Q: A histidine sits among the small, greasy side chains of a helix in a putative gamma-glutamylcyclotransferase from Pseudomonadota. That protein is the target, and the binder is a nanobody.

Target sequence: MSTYSVFTYGTLQVPVVMHAVTGKELKPVAATLVGYQCFKFREKTFPGIIKNSTCTIDGMLYRNIDQQTLERIDQFEDVAYERCMLDVQVGDKTEQAFVYVTRDEYRKWLSDEEWDLVEFEREHLEKYLKRIAGL

Starting nanobody: QVQLQESGGGLVQAGGSLRLSCAASGTLDNIILMGWYRQAPGKEREFVATIFTVGYILYADSVKGRFTISRDNAKNTVYLQMNSLKPEDTAVYYCAVLRWDGGPVKYWGQGTQVTVSS

Predicted starting complex, target first:
């Protein structure tokens, strides 16, 4: 049975969000993606990434993702993203993983404001989770 | 395929306390959250408190500091400790489970009446 790895840099880094999207309690490891920069979409609380050779993104790597789980993540991601196979760094080692990258035609809707996980958790997570709870 | 049985409702004077229980049975894998909602006469059902399987807890603003949600995983039971009760807390309290079953599916209990007299 084939399994995949997925690198996340946005809201799916938060365990409760990933569990709600996939129905699974997945355990990630810290990882980085070199050559990309992470921005907020305008008027949204979630991010998109674009190539920038001078930048590195911190994120989480989820290993051992089965096909069904990958499809659930695909459904959760907006049409603004393309799923790409990229190299990510875990400590001093390189691993391949799927990464959701902003499609070229959607780059104009990214703001110039960098997205920040700590800000999301502090300012937006509670409202985000209340929507999942069905309010 | 998830059955929820609530207990602990009743009549109580303002300022008093009640403890609600909700035991879940049936197919209990892939539960995302368990929680409490309430519906007062003539009003829409509203969120009260929830506990996500991964441990994150949320409360409605109107109950923060007065109500505490907790769970016993061995018994598949969630509790709502209600302190400093007010007449506006009067409602039918429903237990709910959100489970991943081909997509997110919410299951409801039959409800338990809580009446807070002034």

Where do they meet?

A: Nothing here is measured in a lab; structures and outcomes alike are computed. Numbering runs sequentially along each chain, not by an antibody scheme. The nanobody's CDR2 lies across that histidine, target His19, along with Val16 and a second helix carrying Leu125, Glu126, Leu129 and Lys130. CDR1 touches target Ala20, CDR3 reaches Val21, Thr22 and Arg72, and the framework meets the terminal Leu135. Each design is compared with the incumbent, the best one so far.

Q: Does I32F with Y56L leave binding better or worse than in the starting design?

A: Far worse, by prediction, and no reliable pose emerges. In the starting design, binder Ile32 rests on target Ala20, while Tyr56 covers Val16, Leu125 and Leu129. A ring at 32 may crowd the helix, or leucine at 56 may cover too little. The two mutations cannot be separated.

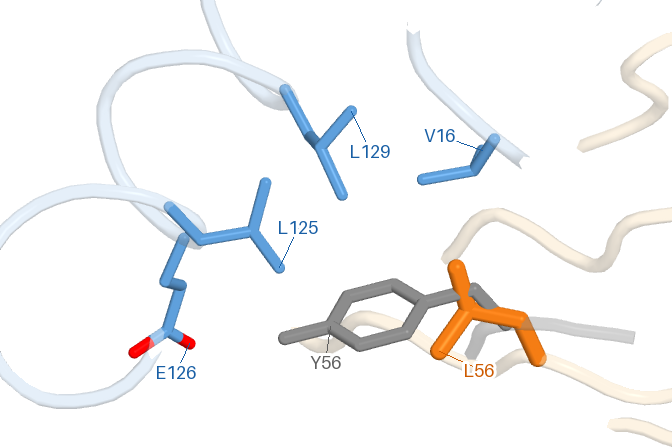
Y56L laid onto the earlier pose near target Val16, Leu125, Glu126 and Leu129, with the old side chain gray, the new one orange and target residues blue. Only one of the repeated predictions is pictured each time, with dashes for its possible hydrogen bonds; only those that persist from model to model count as bonds in the text.

Q: Is the version with V54L and Y56F a better binder?

A: Yes, it is predicted to be, and it becomes the incumbent. Binder Leu54 keeps valine's contacts with target Val16, His19 and Glu25 and extends to Pro15. Phe56 keeps tyrosine's partners and adds Glu126. A longer aliphatic chain and a ring without its hydroxyl plausibly suit this largely nonpolar surface, though either could account for the gain.

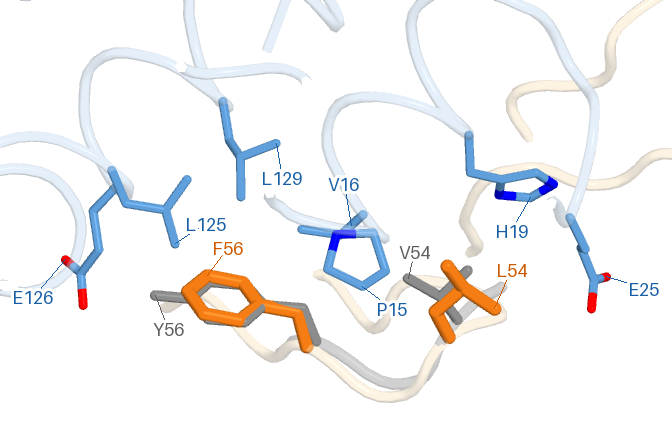
V54L and Y56F beside target Pro15, Val16, His19, Glu25, Leu125, Glu126 and Leu129.

Q: What's the binding verdict on F52L?

A: Unfavorable: much weaker predicted binding, with no trustworthy pose. Binder Phe52 bridges the two helices, touching target Val16 on one and Leu129 and Ala133 on the other. Leucine is still hydrophobic, but probably too small to span that gap.

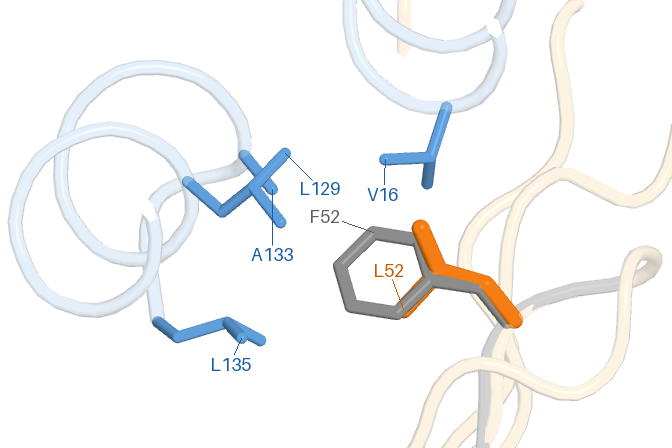
F52L overlaid on the earlier pose, with target Val16, Leu129, Ala133 and Leu135.

Q: Does L54G gain or lose affinity?

A: It loses a great deal of predicted affinity, and its placement is uncertain. Binder Leu54 lies against target Pro15, Val16, His19 and Glu25. Glycine offers no side chain to cover them, and its flexibility may also loosen CDR2.

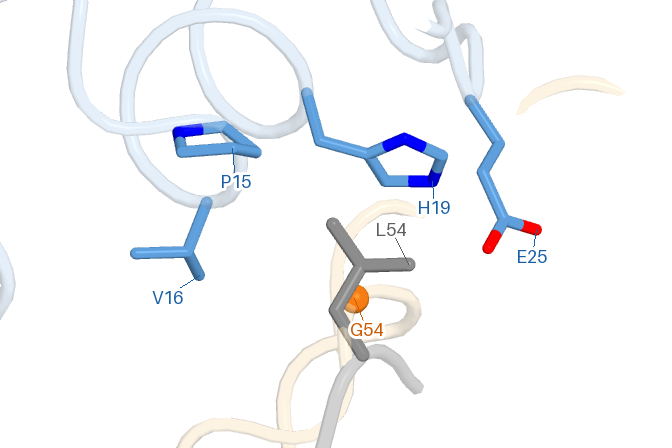
L54G next to target Pro15, Val16, His19 and Glu25.

Q: With L33D and Y59W together, does the nanobody hold the target better or worse than the incumbent does?

A: Far worse in the prediction, which settles on no clear pose. Binder Leu33 touches target Leu135, and Tyr59 only grazes Lys130. Aspartate would put a charge beside a greasy side chain and near the chain's acidic end, a likely cost, though the bulky tryptophan may contribute.

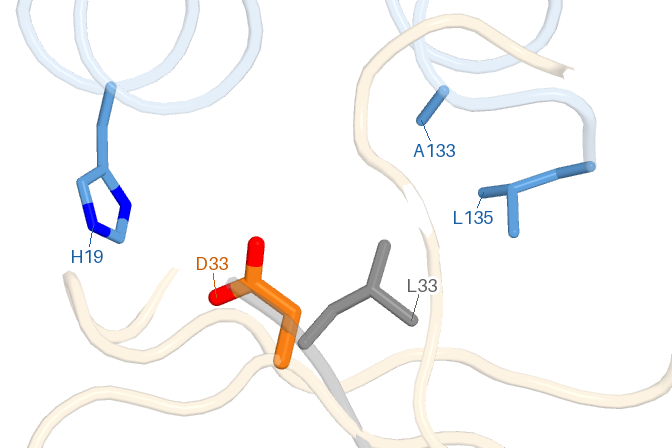
L33D placed on the earlier pose, with target His19, Ala133 and Leu135.

Q: Is the F52M version a better binder than the incumbent?

A: No, a much poorer one is expected, and the complex cannot be placed with confidence. Methionine is long and flexible, yet it fares as leucine does. That suggests target Val16, Leu129 and Ala133 favor a broad, rigid ring over mere greasiness.

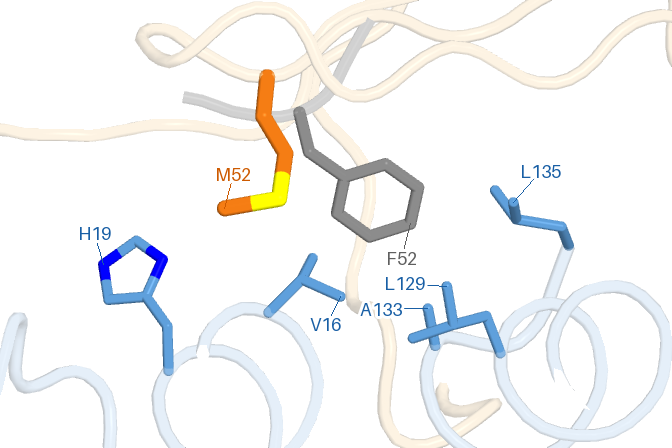
F52M superimposed on the earlier pose, among target Val16, His19, Leu129, Ala133 and Leu135.

Q: What's the verdict on F52I with K106L?

A: Unfavorable: computed binding is far weaker, without a dependable pose. Isoleucine removes the bridging ring at binder position 52. In CDR3, Lys106 hydrogen-bonds to the backbone of target Gly134, which a leucine side chain cannot do. Losing the ring could be enough, so the lysine's worth remains unclear.

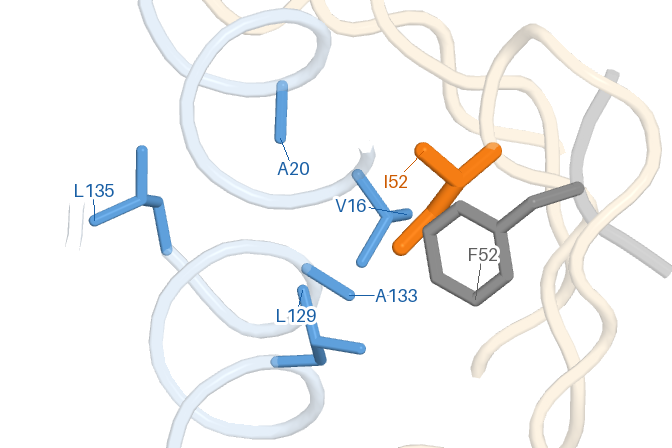
F52I with target Val16, Ala20, Leu129, Ala133 and Leu135.

Q: Does the L58M variant gain or lose affinity?

A: Neither; predicted affinity is about the same, and the incumbent stays. Binder Leu58 leans on target Glu126 and Lys130, presumably on their hydrocarbon stems. Methionine keeps Glu126 and trades Lys130 for Leu135, which binder Phe52 now touches too. The exchange seems to even out.

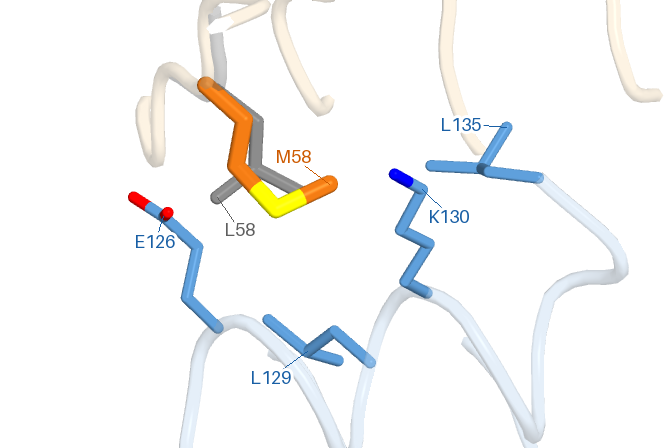
L58M near target Glu126, Leu129, Lys130 and Leu135.

Q: Is binding better or worse with T50R and F56V?

A: Far worse, as modelled. Binder Thr50 only brushes target Leu135, whereas Arg50 hydrogen-bonds to its backbone, and binder Tyr37 and Lys106 also come to rest on it. But Val56 retains only target Val16, giving up Leu125, Glu126 and Leu129. That lost grip on the second helix probably outweighs the additions, although arginine may carry its own cost.

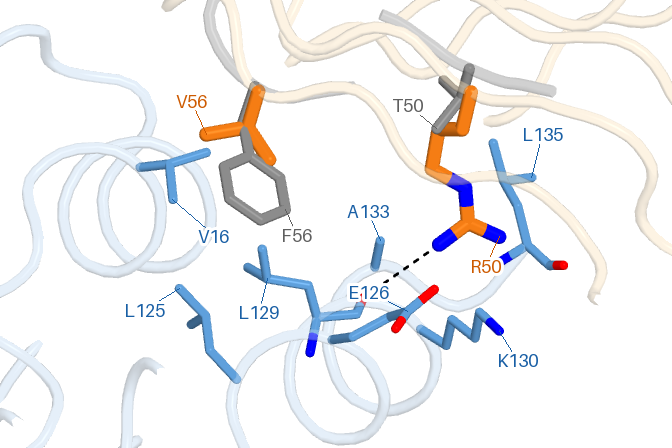
T50R and F56V with target Val16, Leu125, Glu126, Leu129, Lys130 and Leu135.

Q: Is the design with N30S and W100F a better binder?

A: No, it is predicted to be far poorer, and no convincing pose appears. Binder Asn30 hardly reaches target Gly23, while Trp100 spreads over Val21, Thr22, Gly23 and Arg72. Phenylalanine's smaller ring is the likelier culprit, but neither mutation is tested alone.

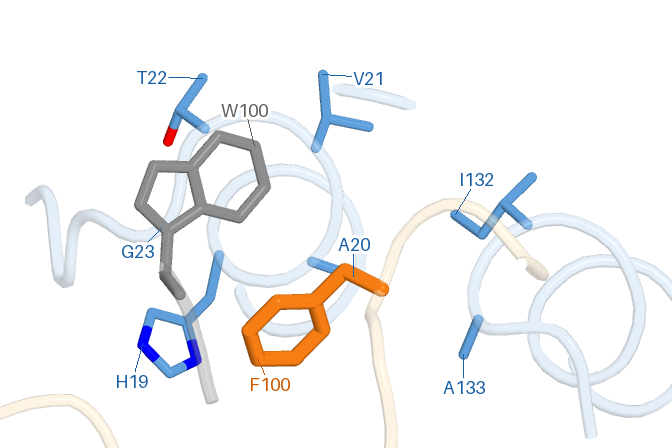
W100F laid onto the earlier pose, beside target Ala20, Val21, Thr22 and Gly23.

Q: What's the verdict on I32M with L58G?

A: Unfavorable: much weaker expected binding, and an unresolved pose. Binder Ile32 sits on target His19 and Ala20, where methionine may fit less snugly. Glycine at 58 removes the side chain lying against target Glu126 and Lys130. Either change could be responsible.

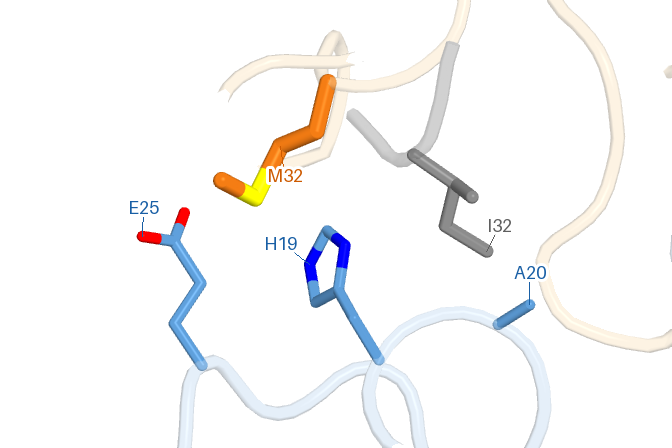
I32M overlaid on the earlier pose, with target His19, Ala20 and Glu25.

Q: Does the variant with T50N and L98P gain or lose affinity?

A: It loses heavily in the prediction, leaving no credible pose. Binder Thr50 has only a faint contact with target Leu135, and Leu98 rests on Ala133. Proline shortens that side chain and removes a backbone hydrogen-bond donor at the base of CDR3, so it may distort the loop. Asparagine's share is unknown.

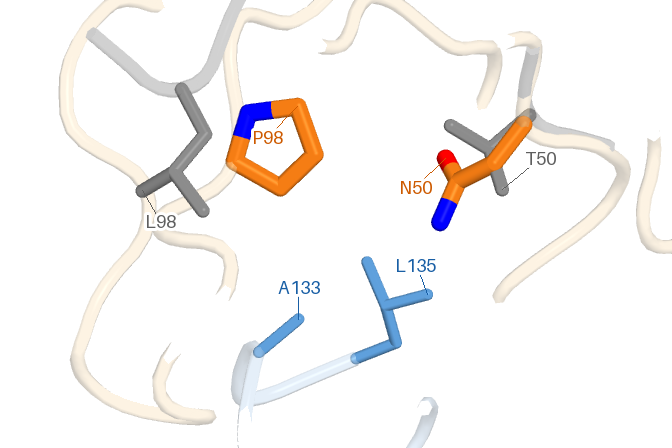
T50N and L98P placed on the earlier pose, near target Ala133 and Leu135.

Q: Does I31L with F52P leave binding better or worse?

A: Far worse by computation, with the pose in doubt. Binder Ile31 just skims target His19, so leucine there looks like a mild change. Proline at 52 removes the ring against target Val16, Leu129 and Ala133 and constrains the backbone, making it the more probable cause.

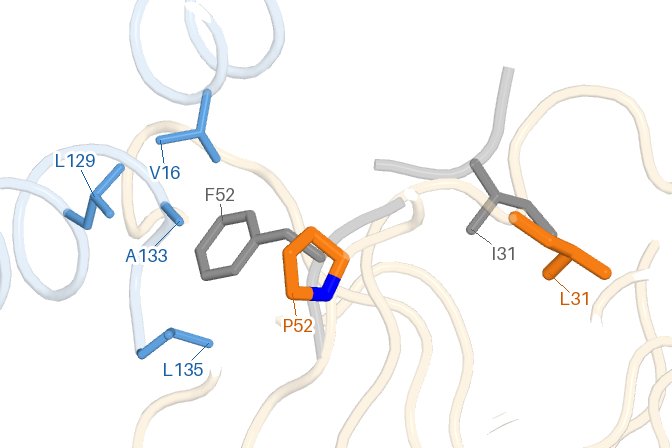
I31L and F52P superimposed on the earlier pose, with target Val16, Leu129, Ala133 and Leu135.

Q: Is the version with F56I and L58F a better binder?

A: No, the modelled binding is much poorer. Binder Ile56 holds target Val16 and Leu129 but drops Leu125 and Glu126. Phe58 keeps Glu126 and swaps Lys130 for Leu129, while the salt bridge from binder Lys64 to target Glu126 disappears. A ring at 58 apparently cannot stand in for one at 56, and may itself be disruptive.

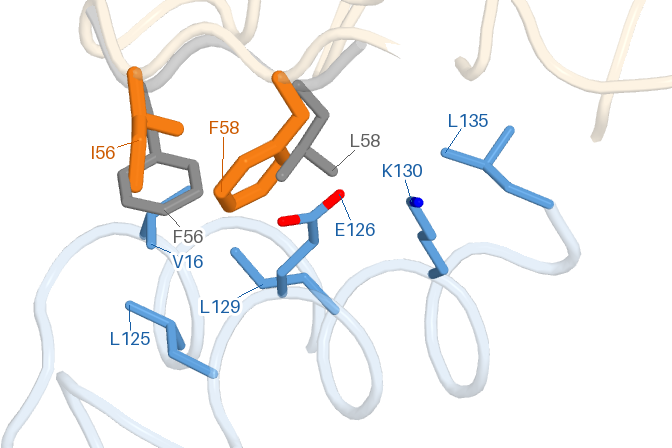
F56I and L58F beside target Val16, Leu125, Glu126, Leu129 and Lys130.

Q: What's the verdict on N30E with P104R?

A: Favorable: stronger predicted binding, making this the new incumbent. Where binder Asn30 scarcely meets target Gly23, Glu30 forms salt bridges with Lys24 and Arg72. Pro104 has no consistent contact, but Arg104 hydrogen-bonds to the backbone of target Ile132.

The surroundings shift too. Binder Phe52 gains target Ala20, and Trp100 gains a hydrogen bond to the Val21 backbone while leaving Gly23. Binder Ile32 loses target His19, and binder Leu33 loses target Leu135. The new polar links plausibly outweigh those losses, with the credit belonging to the pair.

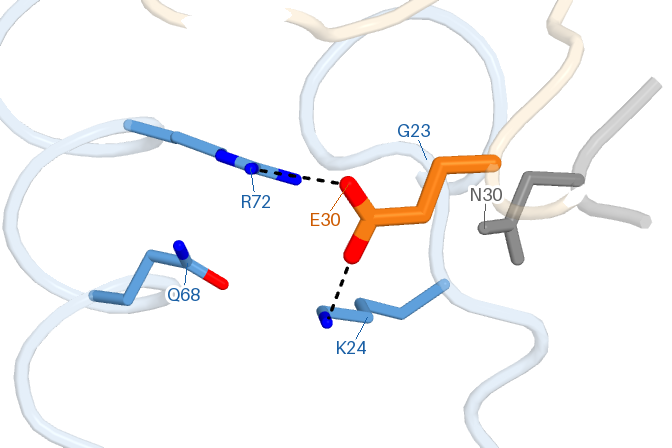
N30E with target Gly23, Lys24, Gln68 and Arg72.

Q: Does I31L with F56G gain or lose affinity?

A: It loses much of its predicted affinity, and no firm pose is found. Binder Ile31 is still marginal against target His19, whereas Phe56 covers Val16, Leu125 and Leu129. Glycine would leave that patch bare, the likeliest explanation, although I31L is not isolated.

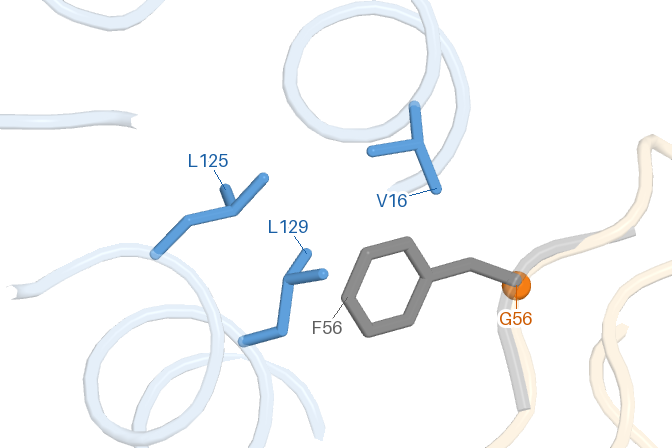
F56G laid onto the earlier pose, near target Val16, Leu125 and Leu129.

Q: Does L58I leave binding better or worse?

A: Better, according to the prediction, and it is carried forward. Binder Ile58 touches target Glu126 and Lys130 just as leucine does, so the contacts do not explain the gain. Branching closer to the backbone might steady the strand, but that is conjecture.

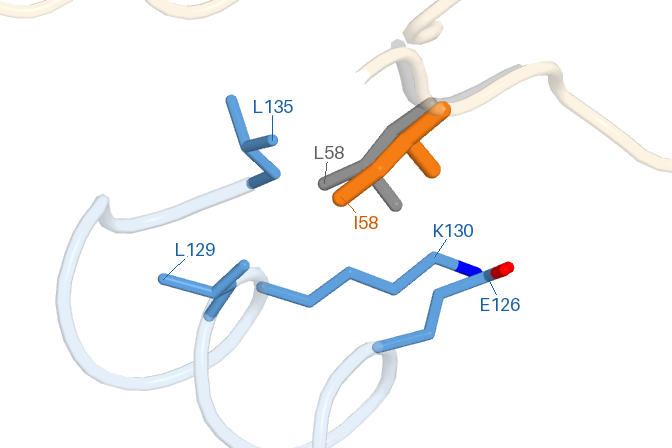
L58I beside target Glu126, Leu129, Lys130 and Leu135.

Q: Which design is best overall?

A: That last one, carrying N30E, V54L, Y56F, L58I and P104R. It is predicted to bind far better than the starting nanobody, with a confidently modelled interface.

Final sequence: QVQLQESGGGLVQAGGSLRLSCAASGTLDEIILMGWYRQAPGKEREFVATIFTLGFIIYADSVKGRFTISRDNAKNTVYLQMNSLKPEDTAVYYCAVLRWDGGRVKYWGQGTQVTVSS

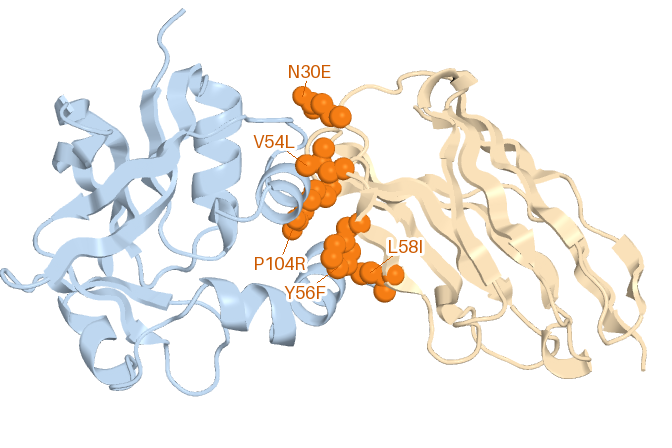
The final complex, with the target pale blue, the binder pale orange and the side chains that differ from the start as orange spheres.

Q: What does this target want from a binder?

A: The predictions favor a hydrophobic CDR2 spanning both helices. The clearest preference is binder Phe52, against target Val16, Ala20, Leu129 and Ala133. They also favor leucine at 54 by target Pro15 and His19, a ring at 56 over Leu125 and Leu129, and isoleucine at 58 against Glu126 and Lys130.

Around that core, they favor binder Glu30 facing target Lys24 and Arg72, together with Arg104, which in the final design hydrogen-bonds to the backbones of target Ala20 and Ile132. Binder Ile32, Leu33, Leu98, Trp100 and Lys106 seem worth keeping, though each is only ever changed alongside another residue.

They disfavor replacing Phe52 with a nonaromatic side chain or stripping position 54 to glycine. Every design with a nonaromatic residue at 56 also fares badly, as do those introducing glycine or proline at other contact positions, although all of these carry a second mutation.